Changing a minibinder against a fungal membrane protein

The target was an integral membrane protein from Clavicipitaceae: MTKSLQVTAASWALISVAHAAAAKDWQSNAKFQTLSRVSRSCARIGWYQGSGFMFISALLNYAWSRNPALLLDPVHKAIAGALVAVMWVSGWRYAKAGVTGNMVAVGAMGALQTYSVFVA

The starting binder had 65 residues: SKLEKLLSIMAQYFAGQAALDAKLAIHFDDNDGDDDDEYVDEIFKQQDELTDDLVEQVKDLLAEN

In silico complex, binder last:
């Protein structure tokens, strides 16, 4: 359990970094640059908050790895379940959009989170 | 451990981004509706530089023995 939770924490952290780094791919788009400063700011802030969500998820799994007894609490299990749900809903949306790379990444992240909390 | 160092680097990154977001929030409160704002573009550039720095720090960390 502790080792799998640390792997999950590292995986969330790296996906957070990759997500932050990916911002340039869509922010450099010419049509995006024609949007108002408010719209561009909202989109950028939202993307950054997405990376922040993944970082917080990394911190949670790290905290659980240091004190696995926290996962006996139904609220902590519900947090883990919510992380899985967000990832797999995102994966479903990416699958429908044909974005296979992102579908695989978030699907695998959800599977790893499920394993570390509900199986191991 | 590398995981603890990674989380620390990321905490510093998000603190830096939060500081830049606060500057934008104050600026928007004072300057509603201006689409060609040089100040906003400068803050965006600084946020992009923080992200580049994050990526380089993570690469350096992963390359450590």
């Amino acid at each position: 359990m502790t080792k799998s939770l640390q792997v999950t924490a590292a995986s969330w952290a790296l996906i957070s970094v990759a997500h932050a780094a990916a911002a340039k791919d869509w922010q450099s788009n010419a049509k995006f640059q024609t949007l108002s400063r408010v719209s561009r700011s909202c989109a950028r802030i939202g993307w950054y908050q997405g990376s922040g969500f993944m970082f917080i998820s990394a911190l949670l799994n790290y905290a659980w790895s240091r004190n696995p007894a926290l996962l006996l609490d139904p609220v902590h299990k519900a947090i883990a379940g919510a992380l899985v749900a967000v990832m797999w809903v995102s994966g479903w949306r990416y699958a429908k959009a044909g974005v296979t790379g992102n579908m695989v990444a978030v699907g695998a992240m959800g599977a790893l989170q499920t394993y570390s909390v509900f199986v191991a | 451990s590398k995981l603890e160092k990674l989380l620390s680097i990321m905490a510093q990154y998000f603190a830096g981004q939060a500081a830049l977001d606060a500057k934008l929030a104050i600026h928007f409160d004072d300057n509603d509706g201006d689409d060609d704002d040089e100040y906003v573009d400068e803050i965006f550039k600084q946020q992009d530089e923080l992200t580049d720095d994050l990526v380089e720090q993570v690469k350096d960390l992963l390359a450590e023995n």

The site ran along the target's helices, from a largely nonpolar surface around Ala13, Val17, Phe55 and Tyr62 to a basic region around Lys24, Arg37, Arg40 and Arg44. The binder lay across it as two helices joined by a loop. All structures and binding outcomes here came from prediction, not measurement. Each design was made from the current lead and compared with it, beginning with the starting binder.

The first change, L7R, was predicted to weaken binding greatly. Leu7, in the binder's first helix, had rested against the target's Phe55, Leu59 and Tyr62. With arginine there, the binder could not be placed reliably. Burying a charge among those side chains was probably too costly.

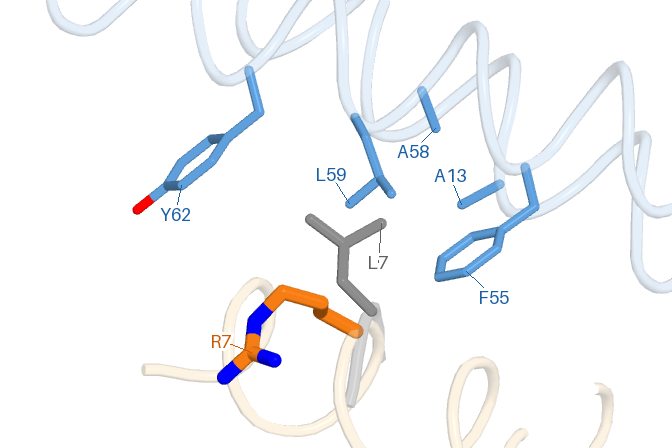
L7R near target Phe55, Leu59 and Tyr62, with the old side chain gray, the new one orange and target residues blue. Only one of the repeated predictions is pictured each time, with dashes for its possible hydrogen bonds; the text follows the consensus of the predictions, so the two can differ.

With F14R, further along that helix, computed binding went down. The binder's Phe14 had lain against target Tyr48, Ser51, Gly52 and Phe55. Arginine still touched Phe55 and hydrogen-bonded to the backbone of Tyr48, but this apparently could not replace a flat ring lying over small residues.

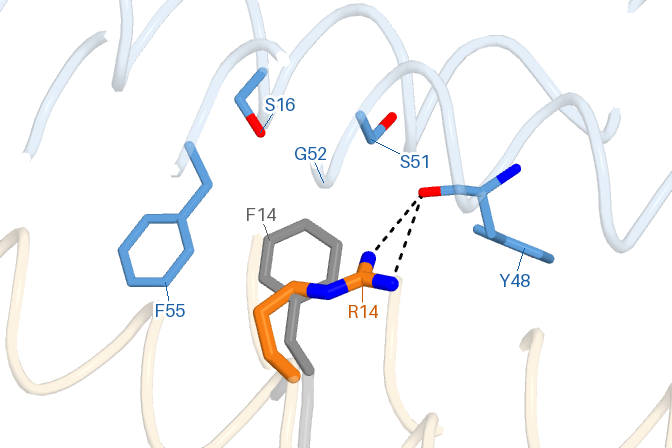
F14R beside target Tyr48, Ser51, Gly52 and Phe55.

F14Y+D21V+F28L+D34N left computed binding about the same. The binder's Tyr14 kept much of the ring's packing and hydrogen-bonded to target Ser16 and the backbone of Ser51. Binder Val21 reached target Ile45, while Leu28 gave up packing against target Arg37, which loop residue 34 only grazed before and after. Gains and losses may have cancelled, and none of these changes was kept.

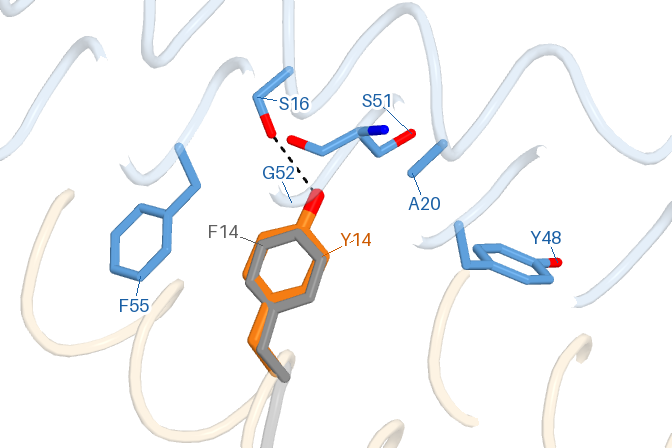
F14Y with target Ser16, Tyr48, Ser51 and Phe55.

M10R+A11V+F14Y+D48T was far inferior by the score. The binder's Met10 had sat among target Ala13, Val17 and Phe55. Arginine retained only Phe55 of these, and hydrogen-bonded to Ser16 and Ser51. Binder Val11 also met Phe55, but Tyr14 had no stable contact, and Thr48 lost the aspartate's salt bridge to target Arg44. Arginine may have displaced the neighbouring ring, though no single change could be blamed.

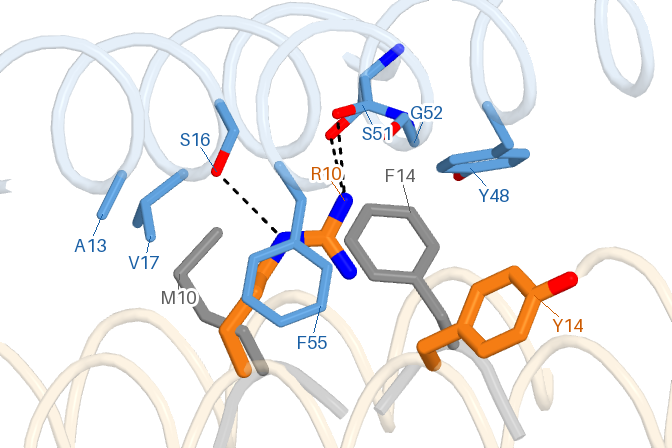
M10R and F14Y among target Ala13, Ser16, Val17, Ser51 and Phe55.

L3T made the design less likely to bind, by the model. Near the start of the binder, Leu3 had spanned target Gln6, Ala9, Ala10 and Tyr62. Threonine reached only Tyr62, suggesting that a short, polar side chain could not fill the space between the target's helices.

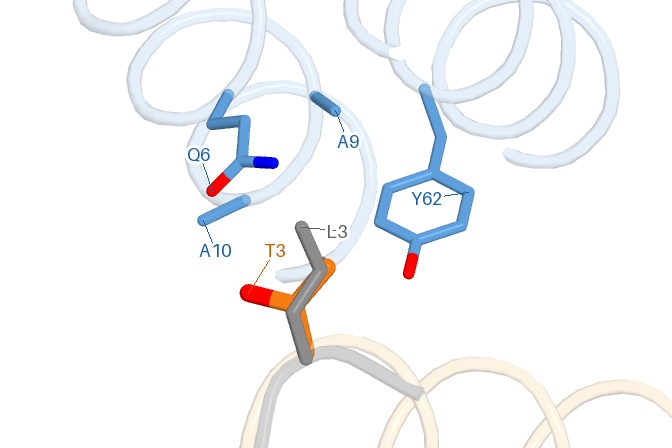
L3T with target Gln6, Ala9, Ala10 and Tyr62.

Next came L3I+L6M+L7E+N31Q, and computed binding went down sharply. The binder's three leucines had covered the surface around target Ala10, Leu14, Leu59 and Tyr62, while its loop residue Asn31 had merely brushed target Arg37. No dependable bound arrangement emerged. A charge at position 7 was again a plausible cause, although it was not tested alone here.

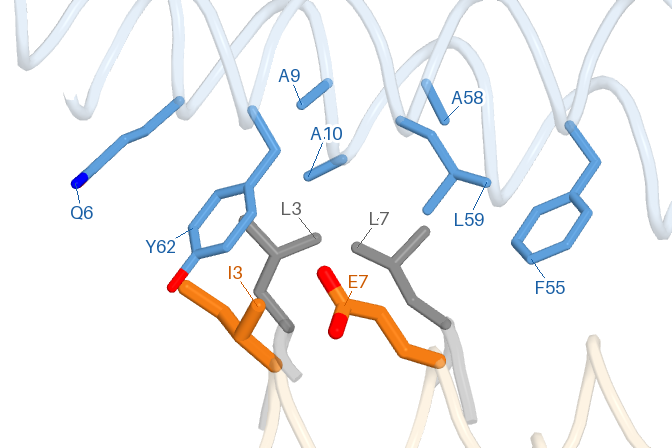
L7E and L3I near target Ala9, Ala10, Phe55, Leu59 and Tyr62.

M10I+D41E+F44E+L54F was expected to hurt a great deal. The binder's Ile10 and Phe54 kept the partners of the residues they replaced. In its second helix, however, Glu41 lost the salt bridge to target Arg40, and Glu44 lost the phenylalanine's contact with target Ser41 and the backbone hydrogen bond to target Arg44, though it still lay against that arginine. Placing acids near arginines had produced no new salt bridge.

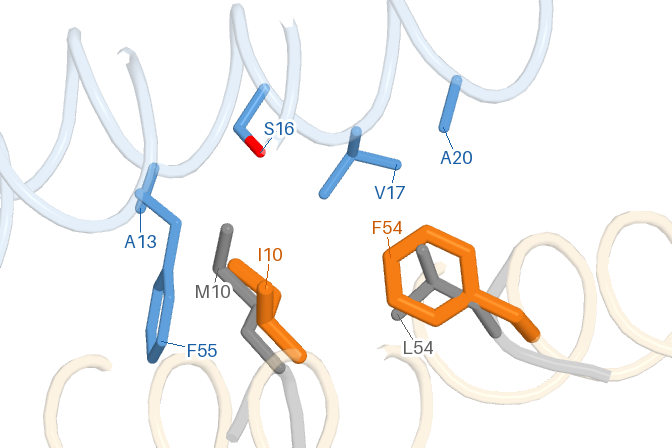
M10I and L54F with target Ala13, Val17, Ala20 and Phe55.

F44W was predicted to strengthen binding. The binder's Phe44 had rested on target Ser41 and Arg44, with a hydrogen bond from its backbone to the latter. Tryptophan kept all this and extended to target Arg37 and Arg40. Its broader ring probably suited the long stems and flat ends of arginine side chains. Elsewhere, binder Val40 gained contact with Arg37, and binder Tyr13 left target Ala20. This design became the current lead.

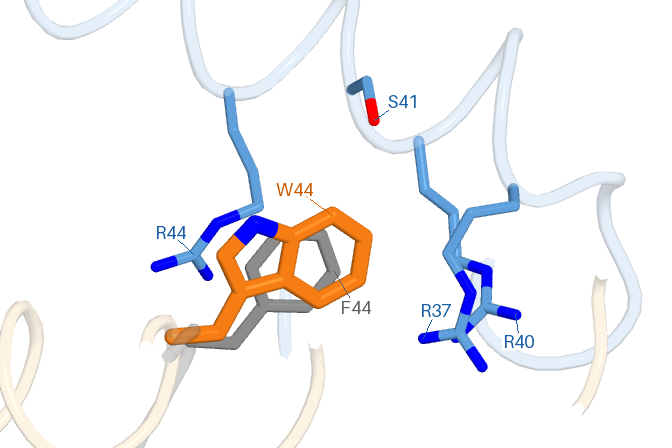
F44W among target Arg37, Arg40, Ser41 and Arg44.

On that background, M10I made little difference by the score. Like methionine, the binder's isoleucine touched target Ala13, Val17 and Phe55, so either nonpolar shape seemed to serve. That hinted that the earlier loss involving M10I came from its companion changes. Met10 stayed.

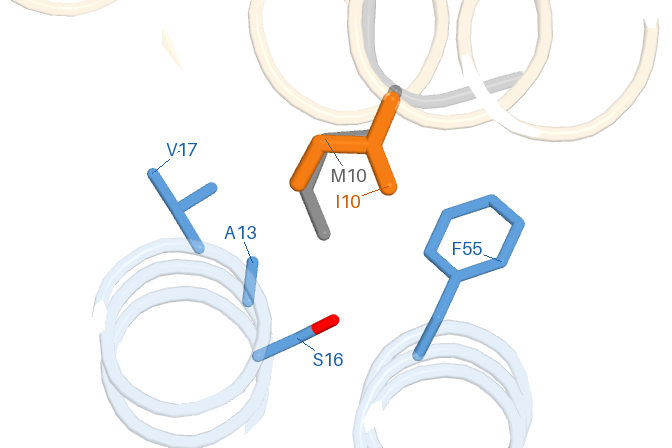
M10I beside target Ala13, Ser16, Val17 and Phe55.

With F28E+G33V+D34P+T51V, computed binding went up. The binder's Phe28 had no lasting contact in the current lead, whereas Glu28 formed a salt bridge with target Arg37. In the binder's loop, Val33 and Asp35 now packed against that arginine, and Val33 supplied a backbone hydrogen bond as position 34 lost one. Proline may also have stiffened the loop. Binder Val51 drew back from target Ala20, and binder Gln47 lost its hydrogen bond to target Arg44. Enclosing Arg37 was a likely benefit, but the credit belonged to the group, and all four changes joined Trp44 in the current lead.

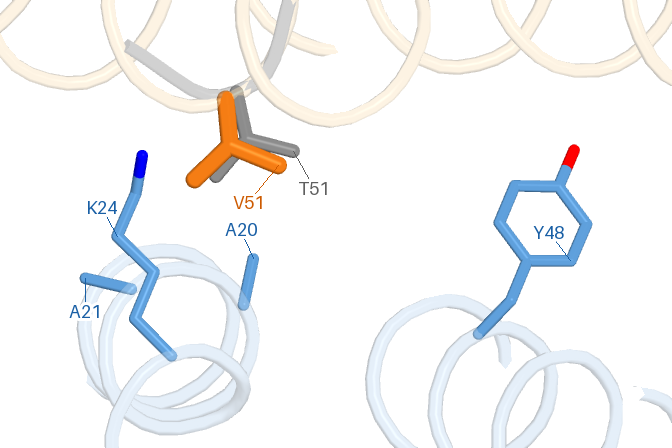
T51V near target Ala20, Ala21 and Lys24.

D29A was expected neither to help nor to hurt. Late in the binder's first helix, neither aspartate nor alanine made a steady contact with the target, so there was probably little to gain or lose. The change was not carried forward.

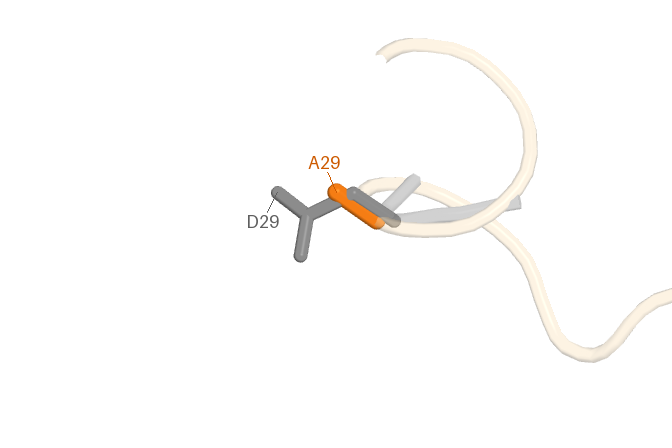
D29A, with no target residue near enough to be drawn.

I9P+M10I+V51T+V55I was inferior by the score. In the binder, Ile10 kept the same partners, Thr51 regained target Ala20 and Ile55 reached target Ala21, so the contacts did not explain the loss. Position 9 had no firm contact with either side chain, but proline lacks the backbone hydrogen that a helix needs, and it may have disturbed the first helix.

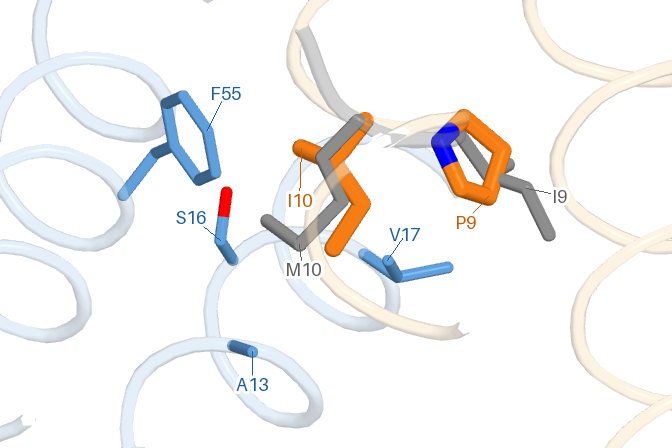
M10I and I9P with target Ala13, Val17 and Phe55.

E4R+L6R+D35N+D48V was much less likely to bind, by the model. The binder's Glu4 had hydrogen-bonded to target Tyr62, and its Leu6 had covered target Ala13 and Leu14. Its Asp35 had engaged target Ser36, Arg37 and Arg40, and its Asp48 had paired with target Arg44. The new complex was too uncertain to read contacts from. Removing acids that faced a basic region and putting a charge on a nonpolar surface could both have contributed.

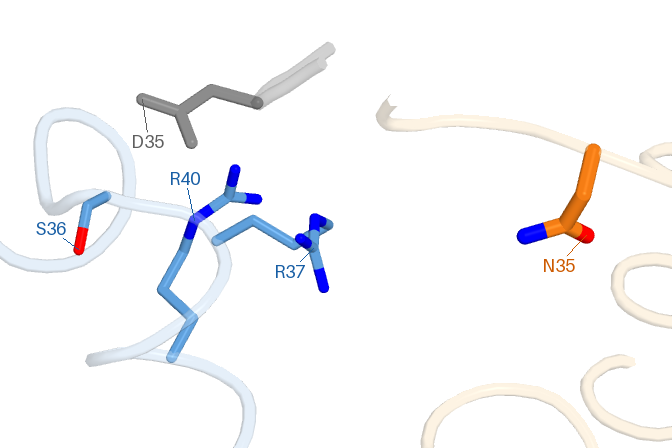
D35N, with the variant laid onto the earlier design's pose, near target Ser36, Arg37 and Arg40.

After D60A, computed binding stayed roughly level. This position, toward the end of the binder's second helix, had no regular partner on the target before or after, which fitted the outcome. The current lead kept Asp60.

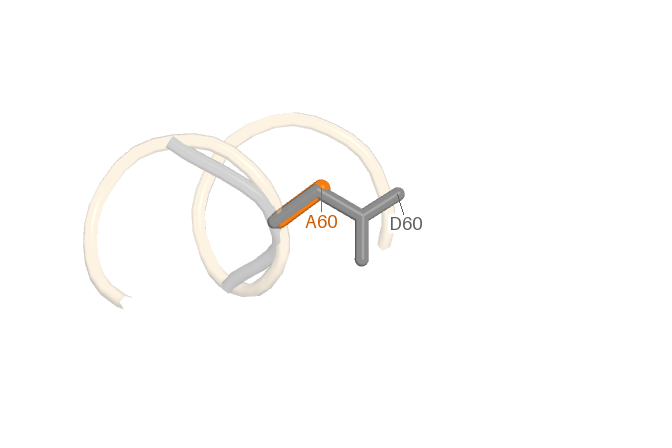
D60A, with no target residue within drawing range.

L6F was predicted to weaken binding. The binder's phenylalanine kept leucine's contacts with target Ala13 and Leu14 and added Val17, but binder Val58 lost its own contact with Val17. The larger ring may have crowded the place where both binder helices met the target.

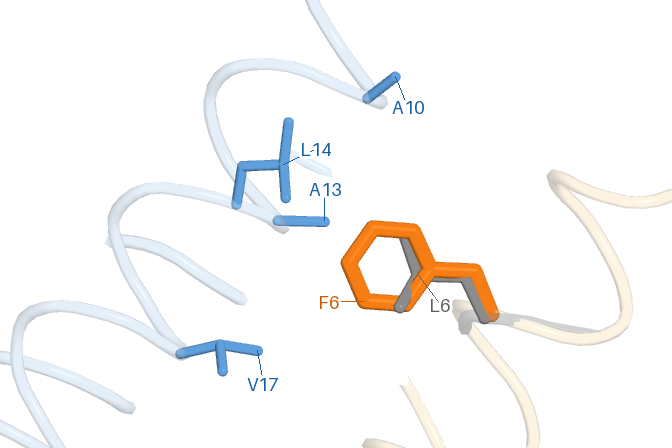
L6F beside target Ala10, Ala13, Leu14 and Val17.

The reversal W44F sent computed binding down. The binder's phenylalanine held on to target Arg40 and Arg44 but no longer reached Ser41. A salt bridge from binder Asp41 to Arg40 returned, as did a hydrogen bond from binder Gln47 to Arg44, without making up the difference. Tryptophan had now been favored over phenylalanine in two backgrounds.

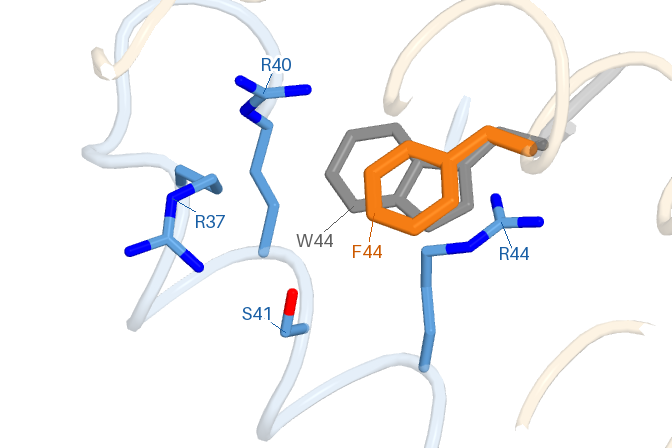
W44F among target Arg37, Arg40, Ser41 and Arg44.

The best design overall therefore carried F28E+G33V+D34P+F44W+T51V. It was far superior to the start by the score, and its interface was predicted with confidence.

Its sequence was: SKLEKLLSIMAQYFAGQAALDAKLAIHEDDNDVPDDDEYVDEIWKQQDELVDDLVEQVKDLLAEN

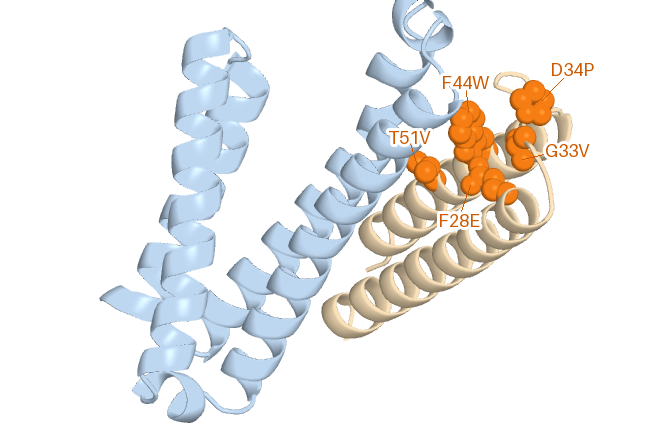
The whole final complex, with the target pale blue, the binder pale orange and side chains that differ from the start as orange spheres.

What did this target want from a binder? Along the binder's first helix, the predictions favored a well-fitted nonpolar face: leucines at 3, 6 and 7, methionine or isoleucine at 10, and an aromatic ring at 14, where tyrosine was tolerated in one combination but lost contact in another. Binder Leu54 and Val58 completed the cover over target Val17.

At the basic region, they favored tryptophan at binder position 44, and a group of changes that set binder Glu28, Val33 and Asp35 around target Arg37. The best design also retained binder Glu4, Asp48 and Asp52 as partners for target Tyr62, Arg44 and Lys24 respectively, though none was tested alone.

The predictions argued against charges on the nonpolar face, especially at binder position 7, against a short polar residue at 3 or a bulky ring at 6, and against shrinking the ring at 44. Less directly, they discouraged proline within the first helix and the removal of acids that already had partners on the target.